The surface this binder covers is a mostly helical face of its target, joined by short loops, where aromatic and aliphatic side chains sit beside a cluster of acids. The target is an SCP2 domain-containing protein from Vagococcus; the binder is a nanobody, a single antibody domain that reaches out with three loops, CDR1 to CDR3. No one has measured this binding: the structures and the outcomes alike are computed predictions.

Target sequence: MLEERRKAEMISHELLRYFFTQRTKGIQMSIVFEDNQFVVTVQGEMANSPQDLEDFTWLLSVERDPDLDEYAEGLVGTHHEAEDFALLGIMTDKAEVDFTEGKLTVKLYRAFLFQK

Starting nanobody: QVQLQESGGGLVQPGGSLRLSCAASGLISRYNIMSWYRQAPGKERELVATTYSTSGDTQYADSVKGRFTISRDNAKNTVSLQMNSLKPEDTAVYYCNLLALRRTGANLYWGQGTQVTVSS

This is the structural model for those sequences.
């Protein structure tokens, strides 16, 4: 569980950095730990949909691979490149991205697995 | 299937230079990360330098900043590491690394490594 809390902190930190690049005001964030997963939600208001939203969404949808967790952790956050979001995809089971009425909402889901 | 071929290792005197090269063959995704790692005897493998396919931006370990330069040729899927002002502490096996990013999953590839020895 401590390891999963550290993952949640790191994932939320990288997701917040995306929102900061969009010049948002008023960021709302929640991290919810459920029985079998955690969910990170970040929401922010902005005048226009981000120009890179389609690429961002694609990168977050890269399929999770638990064997790459430590590799991804070693690289994520070292710079602000598009591939950083694919590293988040590798560490998460599902991403939901929605831009509606000037509000961007991103949800990332990570299921707990057997620890080794 | 991707294969990585490293070249350019060898023995060099302190203060000298070497240029490592790594060619990737096979299908390479549009989004990928190419890196150099190194491992000295008895130590953990460490990241040396990274470059990204989309921007060409680079990052370096603090221990090599200002001395090493990573570059990539996306048309040839080749990454190089120019190593200047080499020190005995740079002695290690250097590994080329590729993370190919596809929606269906990421694939991680390692080269077999090339020895760099800095000794007088």

Both chains were numbered sequentially from their first residue. On the target, the greasy part included Trp58, Leu59, Leu68, Tyr71, Leu75, Ala86, Leu87 and Ile90, and the acids included Asp55, Glu63, Glu81 and Glu83. In the starting model, the binder's CDR3 lay largely on the greasy part, while CDR2 worked along the acids and His79. Each candidate carried one or more swaps on the best design so far, which I'll call the template.

## p.Leu108Ile

The first candidate carried a single swap late in CDR3, p.Leu108Ile, and it was predicted to bind worse. In the template, Leu108 packed against target Leu68 and Tyr71; the model could not place Ile108 with confidence. Both side chains are greasy and equal in size, so the branching may matter, but the contacts don't settle it. The template stayed as it was.

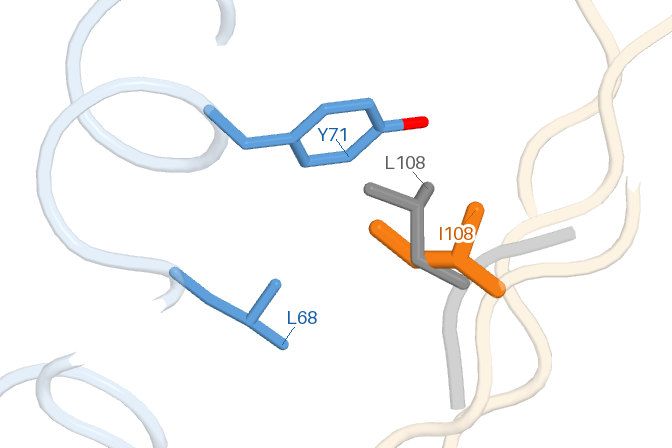
p.Leu108Ile beside target Leu68 and Tyr71, with the old side chain in gray, the new one in orange and the target in blue. In every panel, a dashed line is a polar contact in that particular model; the text counts only contacts that most of the models share.

## p.Ile33Leu + p.Leu101Trp + p.Arg103Glu

Next came one swap in CDR1, p.Ile33Leu, and two in CDR3, p.Leu101Trp and p.Arg103Glu. The modelled interface deteriorated. Ile33 had packed on target Leu75, Glu83 and Leu87, and Leu101 on Glu83 and Ala86. Arg103 had packed on Trp58, hydrogen-bonded to Ser61 and shared a backbone-to-backbone bond with Glu63. None of the replacements was placed confidently. Swapping a positive charge for a negative one near Glu63 probably didn't help, though the three swaps can't be separated. The template was unchanged.

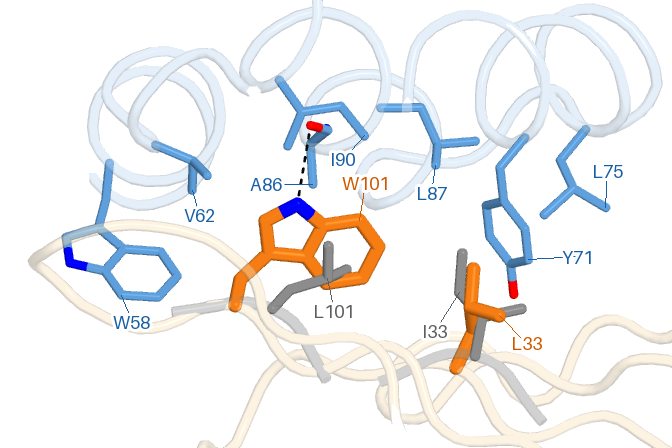
p.Leu101Trp and p.Ile33Leu near target Trp58, Val62, Tyr71, Leu75, Ala86, Leu87 and Ile90.

## p.Thr54Tyr

This candidate had one swap in CDR2, p.Thr54Tyr, and its predicted effect was positive. Thr54 had hydrogen-bonded to target Glu83 through both backbone and side chain. Tyr54 gave those bonds up and packed on Leu59 and Ala86 instead. Elsewhere, the binder's Arg30 gained a salt bridge with Asp55, while Ile33 and Tyr52 lost their packing on Glu83. The larger aromatic ring plausibly paid its way through greasy contact. Tyr54 entered the template.

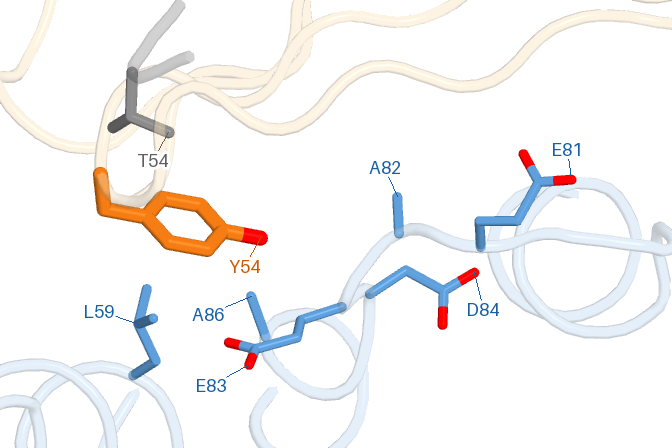
p.Thr54Tyr near target Leu59, Glu81, Ala82, Glu83, Asp84 and Ala86.

## p.Leu108Phe

Back in CDR3, p.Leu108Phe was tried alone, and it was predicted to bind far worse. Phe108 still packed on target Tyr71 but lost Leu68. Two neighbors suffered too: the binder's Leu47 let go of Leu75, and Asn97 no longer packed on Tyr71. The ring was probably too bulky for this spot. The template stood.

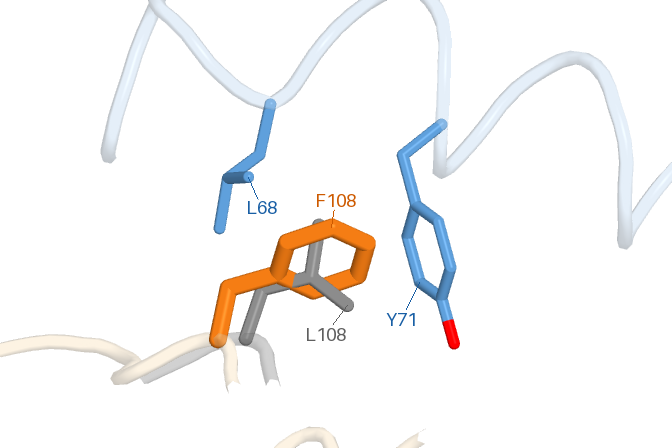
p.Leu108Phe beside target Leu68 and Tyr71.

## p.Tyr31Ile + p.Ile33Leu

Two CDR1 swaps came together here, p.Tyr31Ile and p.Ile33Leu, and the modelled interface got worse. Tyr31 had hydrogen-bonded to target Asp55 and packed on Asp55, Trp58 and Leu59. Ile31 kept Trp58 and Leu59 but lost Asp55 altogether. Ile33 had packed on Leu87, whereas Leu33 only grazed Leu75. An aliphatic side chain can't replace tyrosine's hydrogen bond, which may be part of the cost. Neither swap was kept.

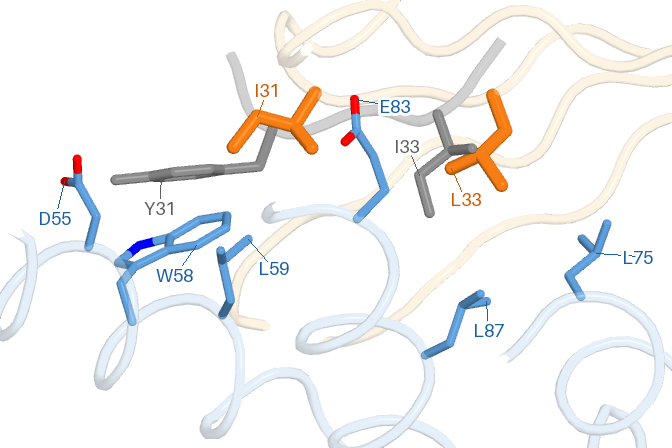
p.Tyr31Ile and p.Ile33Leu near target Asp55, Trp58, Leu59, Leu75, Glu83 and Leu87.

## p.Ser35Phe + p.Tyr52Leu + p.Leu99Phe

This candidate combined p.Ser35Phe in CDR1, p.Tyr52Leu in CDR2 and p.Leu99Phe in CDR3. The predicted effect was strongly negative. Ser35 had made only slight contact with target Tyr71 and Leu75, Tyr52 had packed on Ala82 and Asp84, and Leu99 on Tyr71. All three new side chains lacked a confident placement. Two added phenylalanines bring a lot of bulk, a likely but unproven cause. The template did not move.

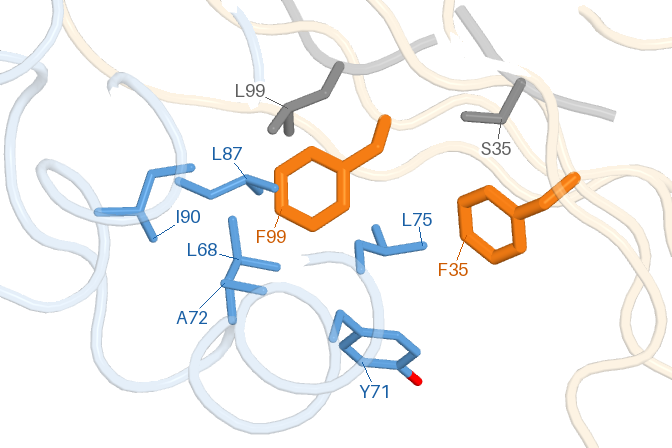
p.Leu99Phe and p.Ser35Phe near target Leu68, Tyr71, Ala72, Leu75, Leu87 and Ile90.

## p.Asp57Ser + p.Leu101Ile

Here p.Asp57Ser in CDR2 was paired with p.Leu101Ile in CDR3, and the modelled interface improved. Asp57 had sat close to target Glu83, acid against acid; Ser57 hydrogen-bonded to Glu81 and packed on it. Leu101 had packed on Val62 and Ala86, while Ile101 reached Trp58, Glu83 and Ala86. Relief of the charge clash is a reasonable explanation, but the pair was never split, so neither swap gets the credit. Both joined the template.

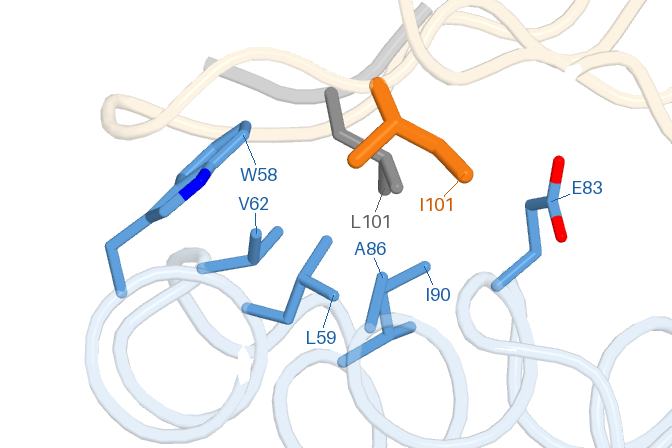
p.Leu101Ile near target Trp58, Leu59, Val62, Glu83, Ala86 and Ile90.

## p.Ile33Val + p.Arg103Leu

With p.Ile33Val in CDR1 and p.Arg103Leu in CDR3, the candidate was predicted to bind far worse. Ile33 had packed on target Leu75, Glu83 and Leu87; the shorter Val33 merely brushed Leu75. Leu103 kept Trp58, and even added Ser61 and a backbone bond with Glu63. Meanwhile Tyr31 lost its hydrogen bond to Asp55. The smaller side chain at 33 probably left greasy contact unfilled. The template was retained.

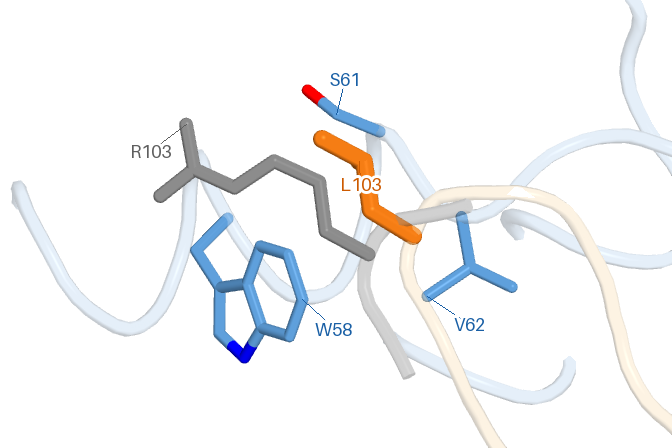
p.Arg103Leu near target Trp58, Ser61 and Val62.

## p.Asn32Val + p.Ile33Pro + p.Tyr52His

Two neighboring CDR1 swaps, p.Asn32Val and p.Ile33Pro, joined p.Tyr52His in CDR2. The modelled interface deteriorated sharply. Asn32 had barely met target Glu83, but Ile33 had packed on Leu75, Glu83 and Leu87, and Tyr52 had hydrogen-bonded to Thr78 and packed on His79, Glu81 and Glu83. No replacement was confidently placed. Proline restricts the backbone, which may have disturbed CDR1. All three were dropped.

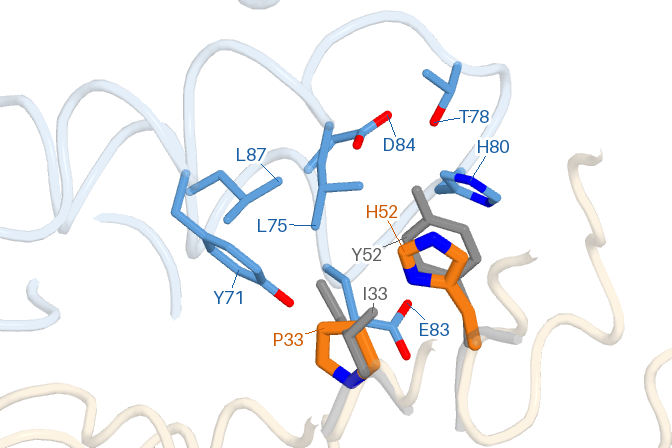
p.Tyr52His and p.Ile33Pro near target Tyr71, Leu75, Thr78, His80, Glu83, Asp84 and Leu87.

## p.Ile101Phe + p.Leu108Tyr

Both swaps here were in CDR3, p.Ile101Phe and p.Leu108Tyr, and the predicted effect was heavily negative. Yet Phe101 touched more of the target than Ile101 had: Trp58, Leu59, Val62, Ala86, Leu87 and Ile90. Tyr108 kept Leu68 but lost Tyr71, and elsewhere Tyr31 lost Ala82 and Glu83 while Ala106 lost Ile90. The added bulk may have cost the neighbors more than it gained. The template held.

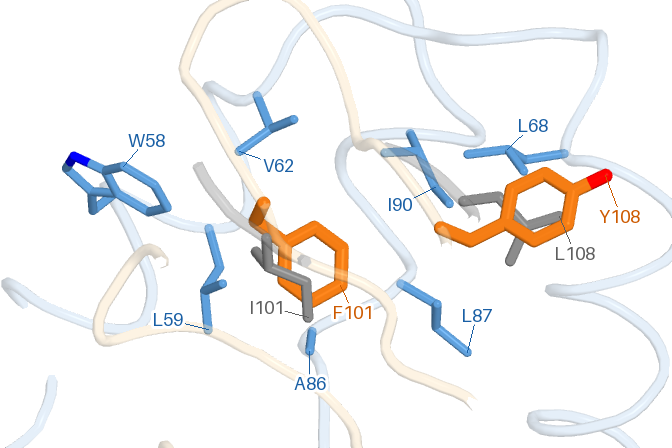
p.Ile101Phe and p.Leu108Tyr near target Trp58, Leu59, Val62, Leu68, Ala86, Leu87 and Ile90.

## p.Tyr31Leu + p.Tyr52Asp + p.Leu99Ile

This candidate put one swap in each loop: p.Tyr31Leu, p.Tyr52Asp and p.Leu99Ile. It was predicted to bind far worse. Tyr31 had bonded to target Asp55 and packed on Trp58, Leu59, Ala82 and Glu83; Leu31 kept only Glu83. Asp52 hydrogen-bonded to His79 but stood near Glu83, like charge to like. Ile99 just skimmed Tyr71 and Leu75, where Leu99 had packed on Tyr71. The acid near Glu83 was likely one of the problems. Nothing carried over.

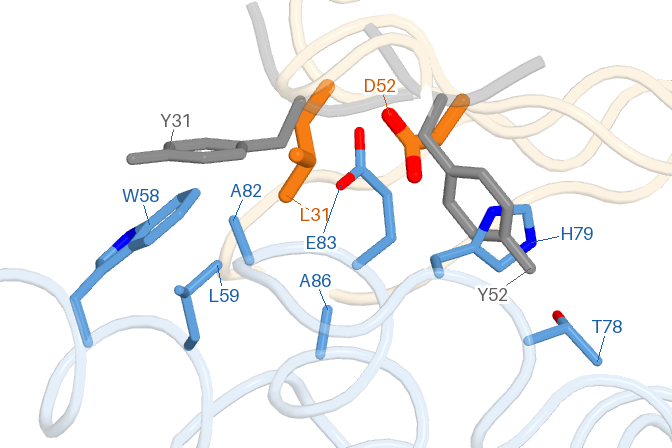
p.Tyr31Leu and p.Tyr52Asp near target Trp58, Leu59, Thr78, His79, Ala82, Glu83 and Ala86.

## p.Ser57Asn + p.Arg103Met

Next, p.Ser57Asn in CDR2 was combined with p.Arg103Met in CDR3, and the modelled interface worsened. Ser57 had hydrogen-bonded to target Glu81; Asn57 only grazed His79. Met103 packed on Trp58 just as Arg103 had, so that contact can't account for the loss. Giving up a positive charge beside an acidic target may have hurt. The template remained.

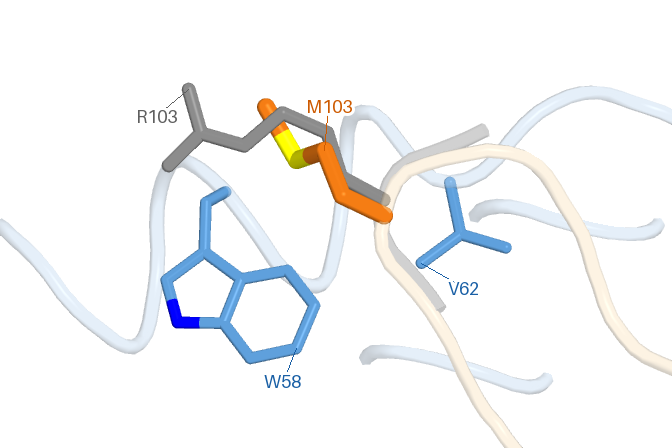
p.Arg103Met beside target Trp58 and Val62.

## p.Ile33Asn + p.Tyr52Asp + p.Arg102Ala

The swaps were p.Ile33Asn in CDR1, p.Tyr52Asp in CDR2 and p.Arg102Ala in CDR3, and the prediction was much worse binding. Asn33 faintly touched target Tyr71 and Glu83, where Ile33 had packed on Leu75, Glu83 and Leu87. Asp52 again sat close to Glu83, and the neighboring Ser53 lost its hydrogen bonds to that same acid. Position 102 grazed Trp58 and Val62 before and after. A polar side chain on a greasy patch and an acid near an acid both look unfavorable. The template was kept.

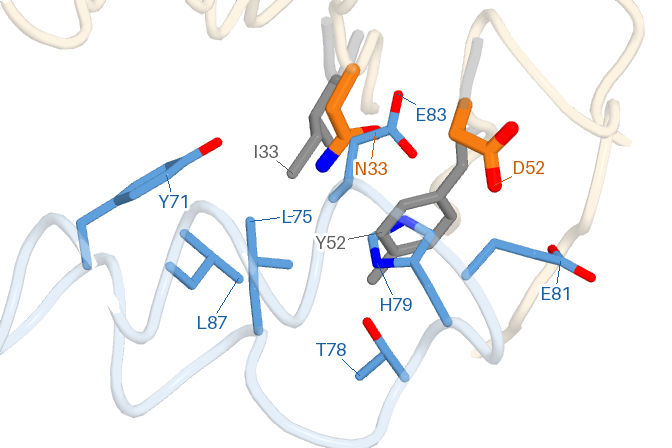
p.Tyr52Asp and p.Ile33Asn near target Tyr71, Leu75, Thr78, His79, Glu81, Glu83 and Leu87.

## p.Arg103Leu + p.Gly105His

Two CDR3 swaps, p.Arg103Leu and p.Gly105His, made up this candidate, which was predicted to bind worse. Leu103 scarcely touched target Trp58, on which Arg103 had packed. His105 gained a hydrogen bond to Glu63, and Thr104 a backbone bond to the same residue. Those gains evidently didn't compensate in the model; the lost arginine charge is one possible reason. Both swaps were set aside.

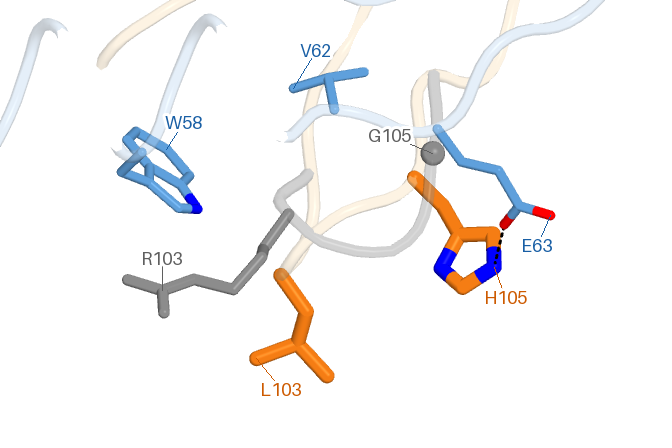
p.Arg103Leu and p.Gly105His near target Trp58, Val62 and Glu63.

## p.Thr51Ser + p.Tyr52Pro + p.Tyr54Ser

All three swaps sat in CDR2: p.Thr51Ser, p.Tyr52Pro and p.Tyr54Ser. The modelled interface improved. Thr51 had no steady contact, and Ser51 only brushed target His79. Pro52 kept His79 and Glu83 but lost Tyr52's hydrogen bond to Thr78 and its packing on Glu81. Ser54 kept the backbone bond to Glu83, added one from its side chain and gave up Ala82. Elsewhere, Tyr37 and Asn97 gained packing on Tyr71, and Leu47 on Leu75. A small polar residue suits an acid like Glu83, though the three swaps weren't separated. All entered the template.

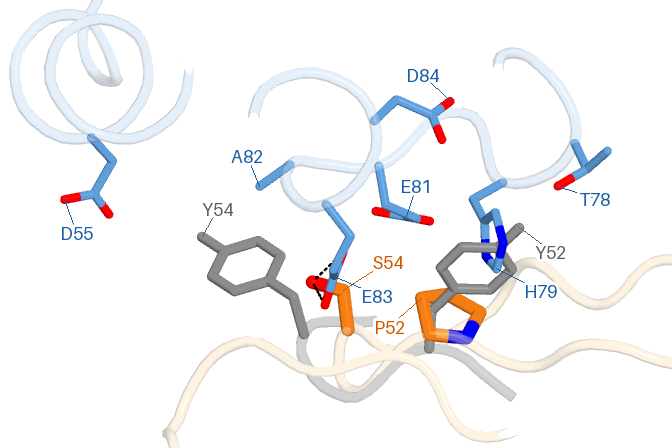
p.Tyr52Pro and p.Tyr54Ser near target Asp55, Thr78, His79, Glu81, Ala82, Glu83 and Asp84.

## p.Thr50Tyr + p.Asn97Thr + p.Leu99Ile

This candidate joined p.Thr50Tyr in CDR2 to p.Asn97Thr and p.Leu99Ile in CDR3, and its predicted effect was severely negative. Thr50 had packed on target Leu75 and His79 and hydrogen-bonded to His79; Tyr50 kept only Leu75. Thr97 held the hydrogen bond to Tyr71 but lost the packing there, and Ile99 kept Tyr71 but lost Ile90. The bulk of Tyr50 may have been hard to fit. The template stayed put.

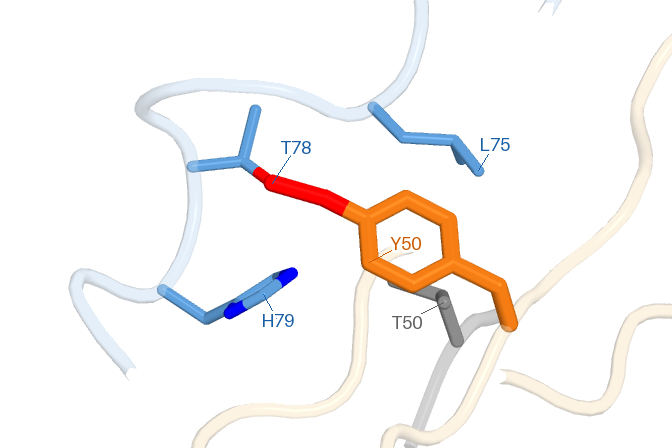
p.Thr50Tyr near target Leu75, Thr78 and His79.

## What this target wants

The template that came out of p.Thr51Ser + p.Tyr52Pro + p.Tyr54Ser was the best design overall, predicted to bind far better than the start. It differed from the start by p.Thr51Ser, p.Tyr52Pro, p.Thr54Ser, p.Asp57Ser and p.Leu101Ile.

Final nanobody: QVQLQESGGGLVQPGGSLRLSCAASGLISRYNIMSWYRQAPGKERELVATSPSSSGSTQYADSVKGRFTISRDNAKNTVSLQMNSLKPEDTAVYYCNLLAIRRTGANLYWGQGTQVTVSS

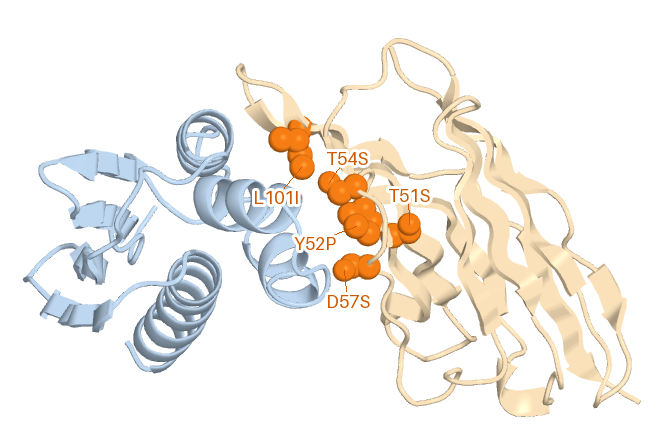
The whole final complex, with the target in pale blue, the binder in pale orange and the side chains changed from the start as orange spheres.

The predictions favor a greasy core with compact, polar contacts beside the acids. The clearest lesson is at binder position 108, where leucine packed on target Leu68 and Tyr71: isoleucine and phenylalanine each lost on their own, and tyrosine lost in company. Leucine at 99 and isoleucine at 33 also look worth keeping, as every replacement sat in a losing candidate, though never alone. At 101, isoleucine came in with a winning pair, while tryptophan and phenylalanine appeared only in losing combinations.

Tyr31 offers both an aromatic face and a hydrogen bond to Asp55, and its aliphatic replacements fared badly in company. Asn97 and Thr50 favor staying as they are, on the thinner evidence of one shared candidate. Arg103 seems to want its positive charge: glutamate, leucine and methionine all lost there, always alongside other swaps.

Along CDR2, small residues served well near Glu81, Glu83 and His79. Serine at 57 arrived in a winning pair, and asparagine there in a losing one. Position 54 accepted more than one answer, since tyrosine beat threonine alone and serine later replaced tyrosine within a winning trio. At 52, proline won in company, while leucine, histidine and aspartate did not.

What to avoid, then, is acid placed near the target's own acids, polar or undersized side chains at 33, and extra bulk in the core. Phe101 reached more residues and still came with a much worse prediction, so counting contacts is no substitute for fit.